Q: How can a nanobody grip a site where greasy patches lie among acidic and basic side chains?

A: It has to cover the nonpolar surface while giving partners to the charges it buries. Here that surface belongs to an ABM domain-containing protein from Alphaproteobacteria. All structures and outcomes are computed predictions, with nothing measured in a lab.

Q: Both chains are numbered sequentially, without an antibody scheme.

Target: MKKLSIIRFKPKPEHYGEFVKSLKHFISLPDRKGIVDSFIMTKDEEVFSIVVRHADQLESDSKQGVEYLNTVRHMLQEYNEIDRHTIPLTGDLVE

Starting binder: QVQLVESGGGLVQAGGSLRLSCAVSGRISDDYVVGWFRQAPGKEREFVAGIFLIDGGTYVADSAKGRFTISRDNAKNSVYLQMDSLKPEDTALYYCAAPKIYGDTIYLRSSKYDYWGQGTQVTVSS

A model of the two together, with the target as the first chain:
Amino acid sequence: MKKLSIIRFKPKPEHYGEFVKSLKHFISLPDRKGIVDSFIMTKDEEVFSIVVRHADQLESDSKQGVEYLNTVRHMLQEYNEIDRHTIPLTGDLVE
Amino acid sequence: QVQLVESGGGLVQAGGSLRLSCAVSGRISDDYVVGWFRQAPGKEREFVAGIFLIDGGTYVADSAKGRFTISRDNAKNSVYLQMDSLKPEDTALYYCAAPKIYGDTIYLRSSKYDYWGQGTQVTVSS
Repeated sequence: MKKLSIIRFKPKPEHYGEFVKSLKHFISLPDRKGIVDSFIMTKDEEVFSIVVRHADQLESDSKQGVEYLNTVRHMLQEYNEIDRHTIPLTGDLVE
Repeated sequence: QVQLVESGGGLVQAGGSLRLSCAVSGRISDDYVVGWFRQAPGKEREFVAGIFLIDGGTYVADSAKGRFTISRDNAKNSVYLQMDSLKPEDTALYYCAAPKIYGDTIYLRSSKYDYWGQGTQVTVSS
């Protein structure tokens, strides 16, 4: 079973380029097991990380994602008090 | 695996206070989110309050805002729900819960939570 995640970020304008480079580096790391595909999309002032992964790796991959997020929070704006620096959406991949 | 155990429920008169505890054990980190939900007879589970363990940021549902306070003690791996000015409408089975997926969101829908305690009964008499 494969899962698809879309993680939205809203970088601070002064950190936008730096953040995109950081995210590109993170998604290229070889120790991210269970990743089938990953993409970065930009729209307006937001950046979207799109990841397809095997479902049995979702918990460990999500932990790596939060560990990464903790290193880049200073580059990001908060969306609101419940989502803070990201808005996540994860579901089943329909193939 | 994460395990959650609630305690501190009981019978209290309207206007009174109770403090619920949620002991969290298993593989947990400060990146976890913990939520409190409640379920009254014949009703669906409803969100009460949530907390980010890493920094103590909180969100409280409108029905409980100003009366309930959620807090944490990471050294004891515990989350607390302080309930003040209790009303008969607060009578419910109270659960703490955590999602399996690590993230930076306090989800308001119970379907987003994977680990649940057994619940602790709170009964508020008039």

With this as the baseline, what about changing the binder's aspartate 55 to tyrosine and glycine 103 to arginine?

A: Asp55, in CDR2, forms a salt bridge with the target's Arg84, while Gly103, in CDR3, grazes its Val66. The design is far less likely to bind, by the model, and has no reliable placement. Losing the bridge may matter, but the edits' effects are entangled.

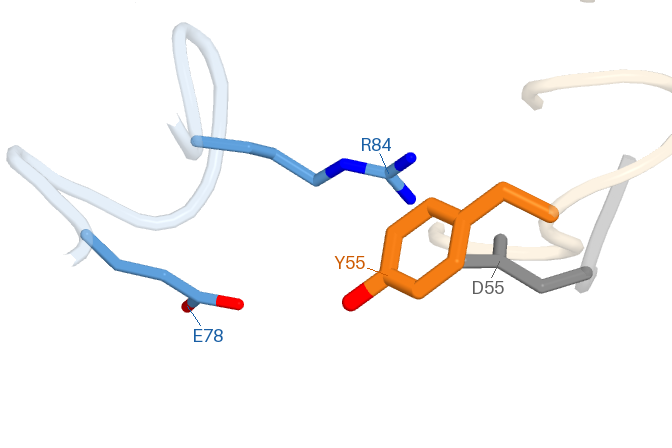
Aspartate 55 to tyrosine, overlaid on the baseline pose near Glu78 and Arg84, with the old side chain gray, the new orange and target residues blue. Each close-up shows one of several predicted models, with close polar atoms joined by dashes; the text goes by what most predictions agree on, which may be fewer bonds.

Q: What about aspartate 31 to glutamate with tyrosine 59 to serine?

A: Asp31, in CDR1, touches the target's Val66 and hydrogen-bonds to its Asn70; Tyr59, in CDR2, rests against its Glu81 and Ile82. The model makes binding much less likely and finds no clear pose. The longer acid or the missing ring could be responsible.

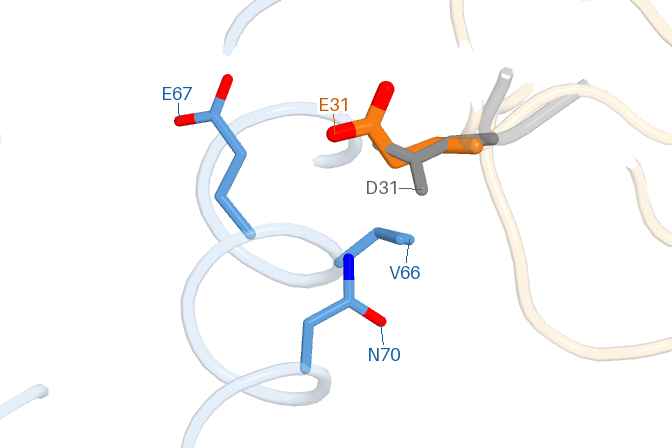
Aspartate 31 to glutamate, near the target's Val66, Glu67 and Asn70.

Q: And aspartate 104 to glutamine with tyrosine 115 to arginine?

A: Both are in CDR3. Asp104 forms salt bridges with the target's Arg73 and Arg84, touches Leu69 and hydrogen-bonds to the His85 backbone. Tyr115 only brushes the target's Glu59. Predicted binding becomes less likely, with the pose uncertain. Neutralizing Asp104 is the likelier cause, though untested alone.

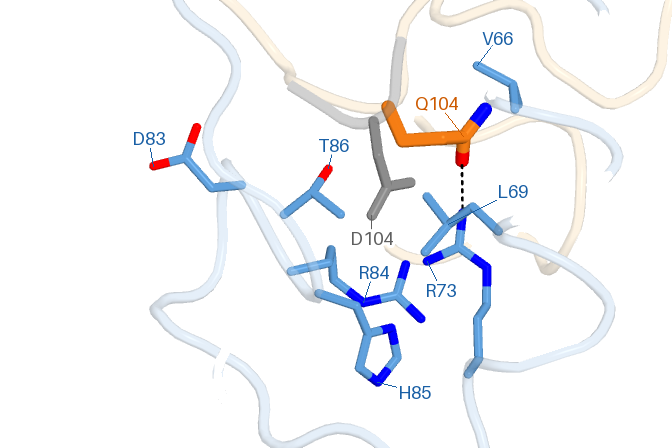
Aspartate 104 to glutamine, near the target's Leu69, Arg73, Arg84 and His85.

Q: Aspartate 104 to histidine, on its own?

A: This replaces the same arginine-bridging acid. By the model, the design is far less likely to bind and cannot be placed reliably. Both replacements remove the negative charge, which the two target arginines probably need.

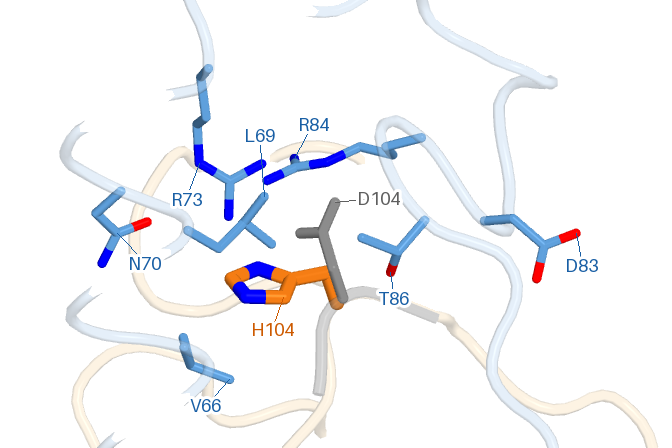
Aspartate 104 to histidine, overlaid on the baseline pose near the target's Arg73 and Arg84.

Q: How about aspartate 31 to glutamine and threonine 105 to leucine?

A: Asp31 bonds to the target's Asn70. Thr105, in CDR3, hydrogen-bonds to its Asp83 and touches Pro88. The predicted chance of binding drops sharply, and no firm pose emerges. Leucine lacks the hydroxyl for that bond, although Gln31 may contribute too.

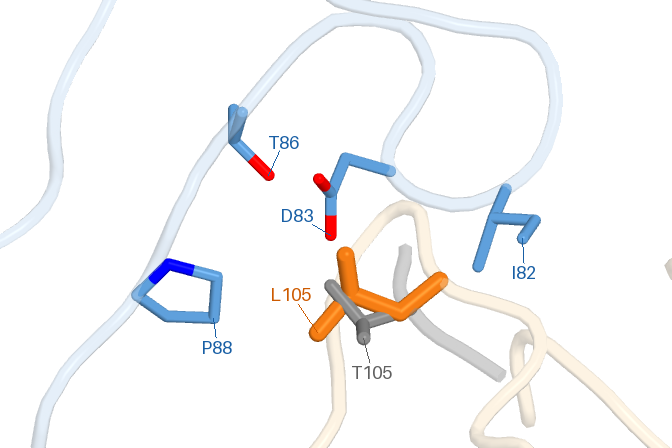
Threonine 105 to leucine, near the target's Asp83 and Pro88.

Q: Aspartate 31 to leucine with lysine 100 to proline?

A: Asp31 meets the target's Val66 and Asn70, and Lys100, in CDR3, lies against its Glu59. The model finds this design less likely to bind and leaves its position unresolved. Leucine cannot hydrogen-bond through its side chain, and proline may distort the loop.

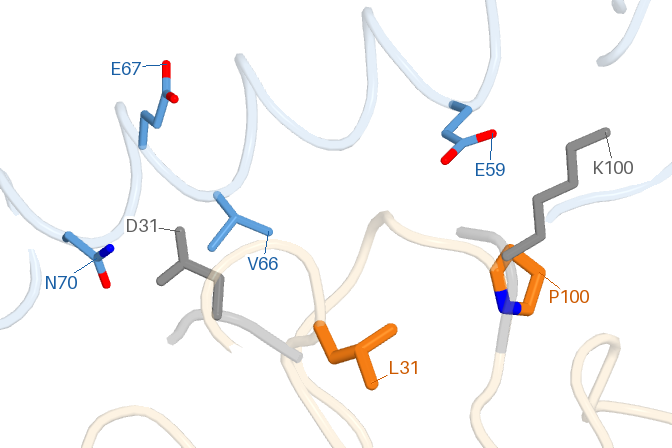
Aspartate 31 to leucine and lysine 100 to proline, overlaid on the baseline pose near the target's Glu59, Val66 and Asn70.

Q: What does tyrosine 59 to arginine do?

A: The ring covers the target's Glu81 and Ile82. Binding is far less likely by the model, with no dependable pose. Arginine might have paired with Glu81, but this result and the earlier serine suggest that the aromatic surface matters more.

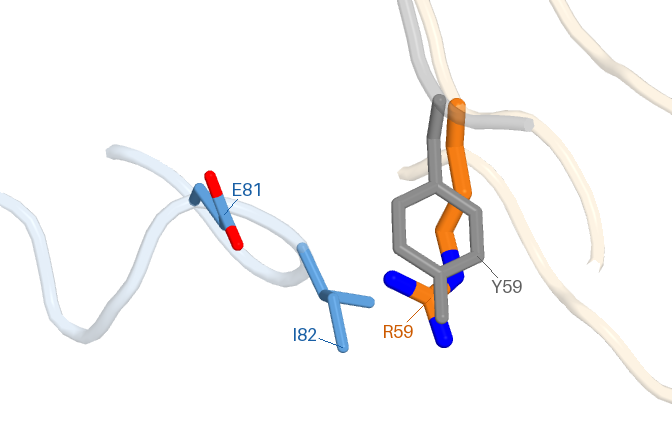
Tyrosine 59 to arginine, near the target's Glu81 and Ile82.

Q: And isoleucine 106 to valine?

A: Ile106, in CDR3, makes a backbone-to-backbone hydrogen bond with the target's Ile82. The model rates binding less likely and settles on no pose. Valine has the same backbone, so the contacts do not explain this.

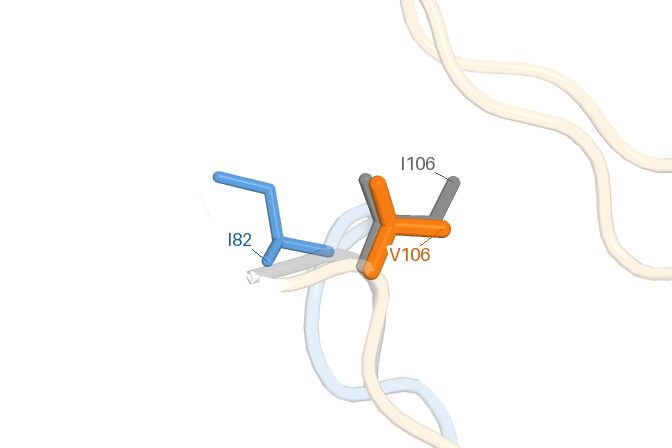
Isoleucine 106 to valine, near the target's Ile82.

Q: What about isoleucine 101 to leucine with glycine 103 to arginine?

A: Ile101, in CDR3, touches the target's Leu58, and Gly103 skims its Val66. This design is more likely to bind, by the model, and becomes the baseline with both edits. Leu101 still meets Leu58. Arg103 lies against Pro88 and hydrogen-bonds to Ser5 and Thr90 on the target's strands, despite the like charge of the target's Arg53 nearby. The binder's Asp104 loses its His85 bond and its packing against Arg84, but keeps its salt bridges. Arginine's reach plausibly helps, though neither edit is isolated.

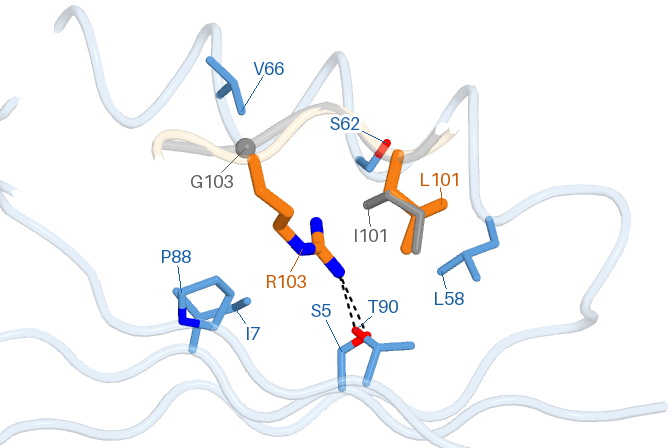
Glycine 103 to arginine and isoleucine 101 to leucine, near the target's Ser5, Leu58, Pro88 and Thr90.

Q: Leucine 108 to valine?

A: Leu108, in CDR3, leans on the target's Ile82. The edit leaves binding less likely in the model. Val108 makes no consistent target contact, probably because it is too short.

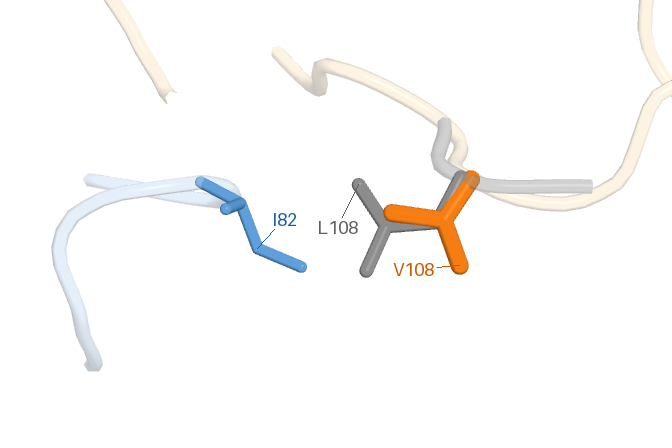
Leucine 108 to valine, near the target's Ile82.

Q: Arginine 103 to asparagine together with isoleucine 106 to tyrosine?

A: Arg103 reaches the target's Ser5, Pro88 and Thr90, while Ile106 pairs with its Ile82 backbone. The model judges binding far less likely and offers no trustworthy pose. Asparagine may fall short of the strands, or tyrosine may crowd the loop.

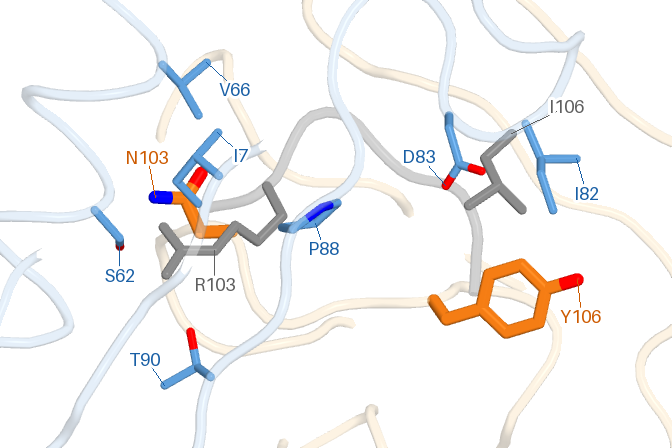
Arginine 103 to asparagine and isoleucine 106 to tyrosine, overlaid on the baseline pose near the target's Ile82, Pro88 and Thr90.

Q: What about phenylalanine 52 to isoleucine?

A: Phe52, in CDR2, sits against the target's Arg84. The design is about as likely to bind, by the model, so the baseline stays. Ile52 keeps that contact, suggesting that a ring is optional. Elsewhere, changes may cancel: the binder's Leu101 gains contact with the target's Glu59 and Ser62, while hydrogen bonds to the target's Ser5 and Asp83 disappear.

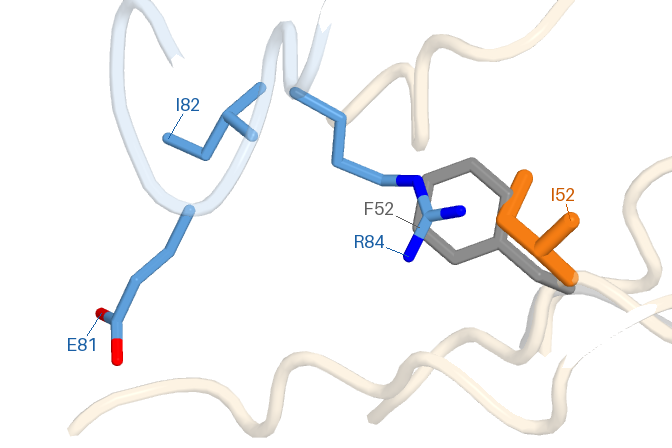
Phenylalanine 52 to isoleucine, near the target's Glu81, Ile82 and Arg84.

Q: And phenylalanine 52 to tryptophan?

A: This replaces the same ring beside the target's Arg84. Binding becomes more likely by the model, and Trp52 joins the baseline. It touches the target's Ile82 as well as Arg84, and that wider coverage probably helps, even though the binder's Arg103 loses its bond to Ser5.

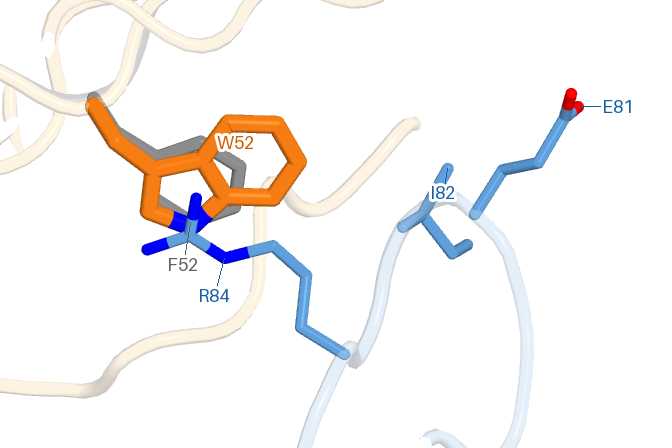
Phenylalanine 52 to tryptophan, near the target's Glu81, Ile82 and Arg84.

Q: Lysine 100 to histidine?

A: In this baseline, Lys100 has only glancing contact with the target's Glu59. The model makes the design much less likely to bind. His100 lies more fully against Glu59, so contact alone does not explain the drop; losing a positive charge near that acid might.

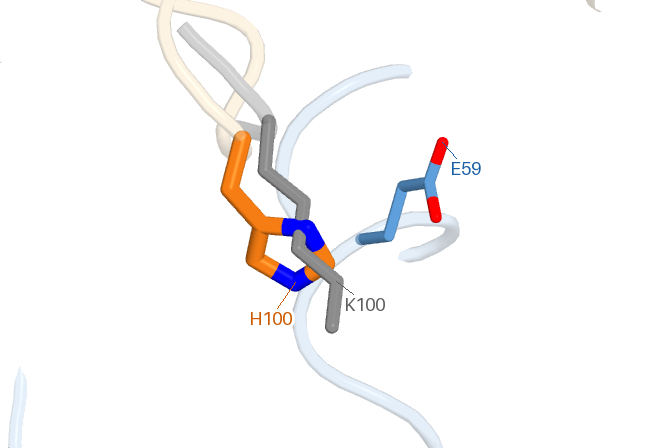
Lysine 100 to histidine, near the target's Glu59.

Q: Tryptophan 52 to phenylalanine with leucine 101 to phenylalanine?

A: Trp52 covers the target's Ile82 and Arg84, and Leu101 meets its Leu58. Binding is far less likely, the model says, with no convincing pose. The previous baseline held its pose with Phe52, so Phe101 is the main suspect, perhaps through crowding.

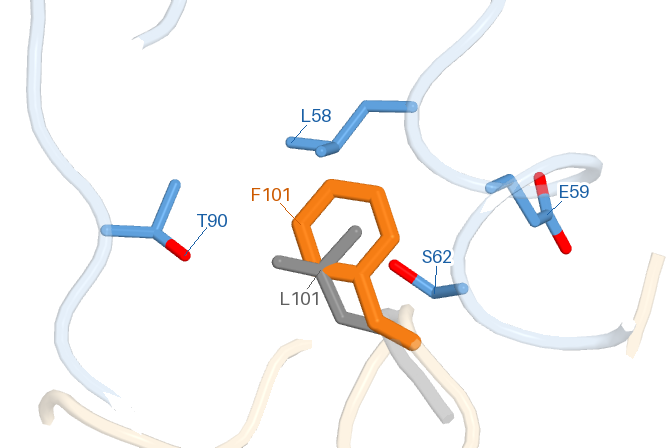
Leucine 101 to phenylalanine, near the target's Leu58, Glu59 and Ser62.

Q: And arginine 103 to lysine?

A: Arg103 touches the target's Pro88 and hydrogen-bonds to its Thr90. By the model, binding becomes much less likely, and the placement is uncertain. Lysine keeps the charge, so arginine's flat, hydrogen-bonding tip probably matters.

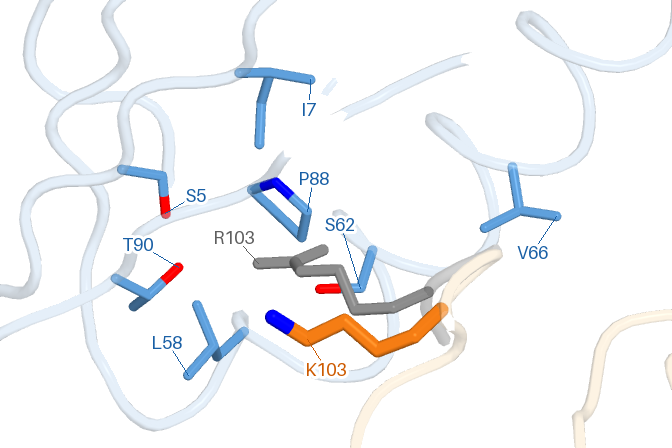
Arginine 103 to lysine, near the target's Pro88 and Thr90.

Q: Which design is best overall?

A: The one carrying Trp52, Leu101 and Arg103. The model finds it far more likely to bind than the start, with moderate confidence in the interface.

Final binder: QVQLVESGGGLVQAGGSLRLSCAVSGRISDDYVVGWFRQAPGKEREFVAGIWLIDGGTYVADSAKGRFTISRDNAKNSVYLQMDSLKPEDTALYYCAAPKLYRDTIYLRSSKYDYWGQGTQVTVSS

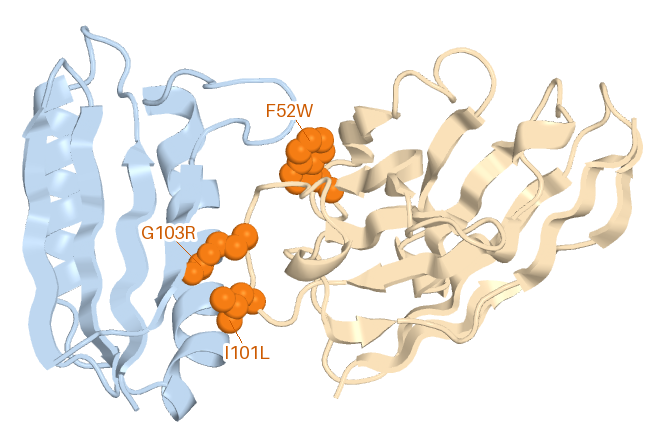
The final complex, with the target pale blue, the binder pale orange and the changed side chains as orange spheres.

Q: What does this target want from a binder?

A: The predictions favor an acid at binder position 104 between the target's Arg73 and Arg84, and arginine at 103 against its Pro88 and Thr90. Around the target's Ile82, they favor tryptophan at 52, tyrosine at 59, isoleucine at 106 and leucine at 108. Near its Leu58 and Glu59, they favor an aliphatic side chain at 101 and lysine at 100.

The binder's Asp31, Asp55 and Thr105 supply polar contacts that seem worth keeping, though each changes only alongside another edit. Its Tyr102 lies along the target's helix from Glu59 to Val66, and its Arg27 forms a salt bridge with Glu59, but neither is tested. The predictions argue against neutralizing 104, shortening 106 or 108, putting a ring at 101, or treating lysine as a substitute for arginine at 103.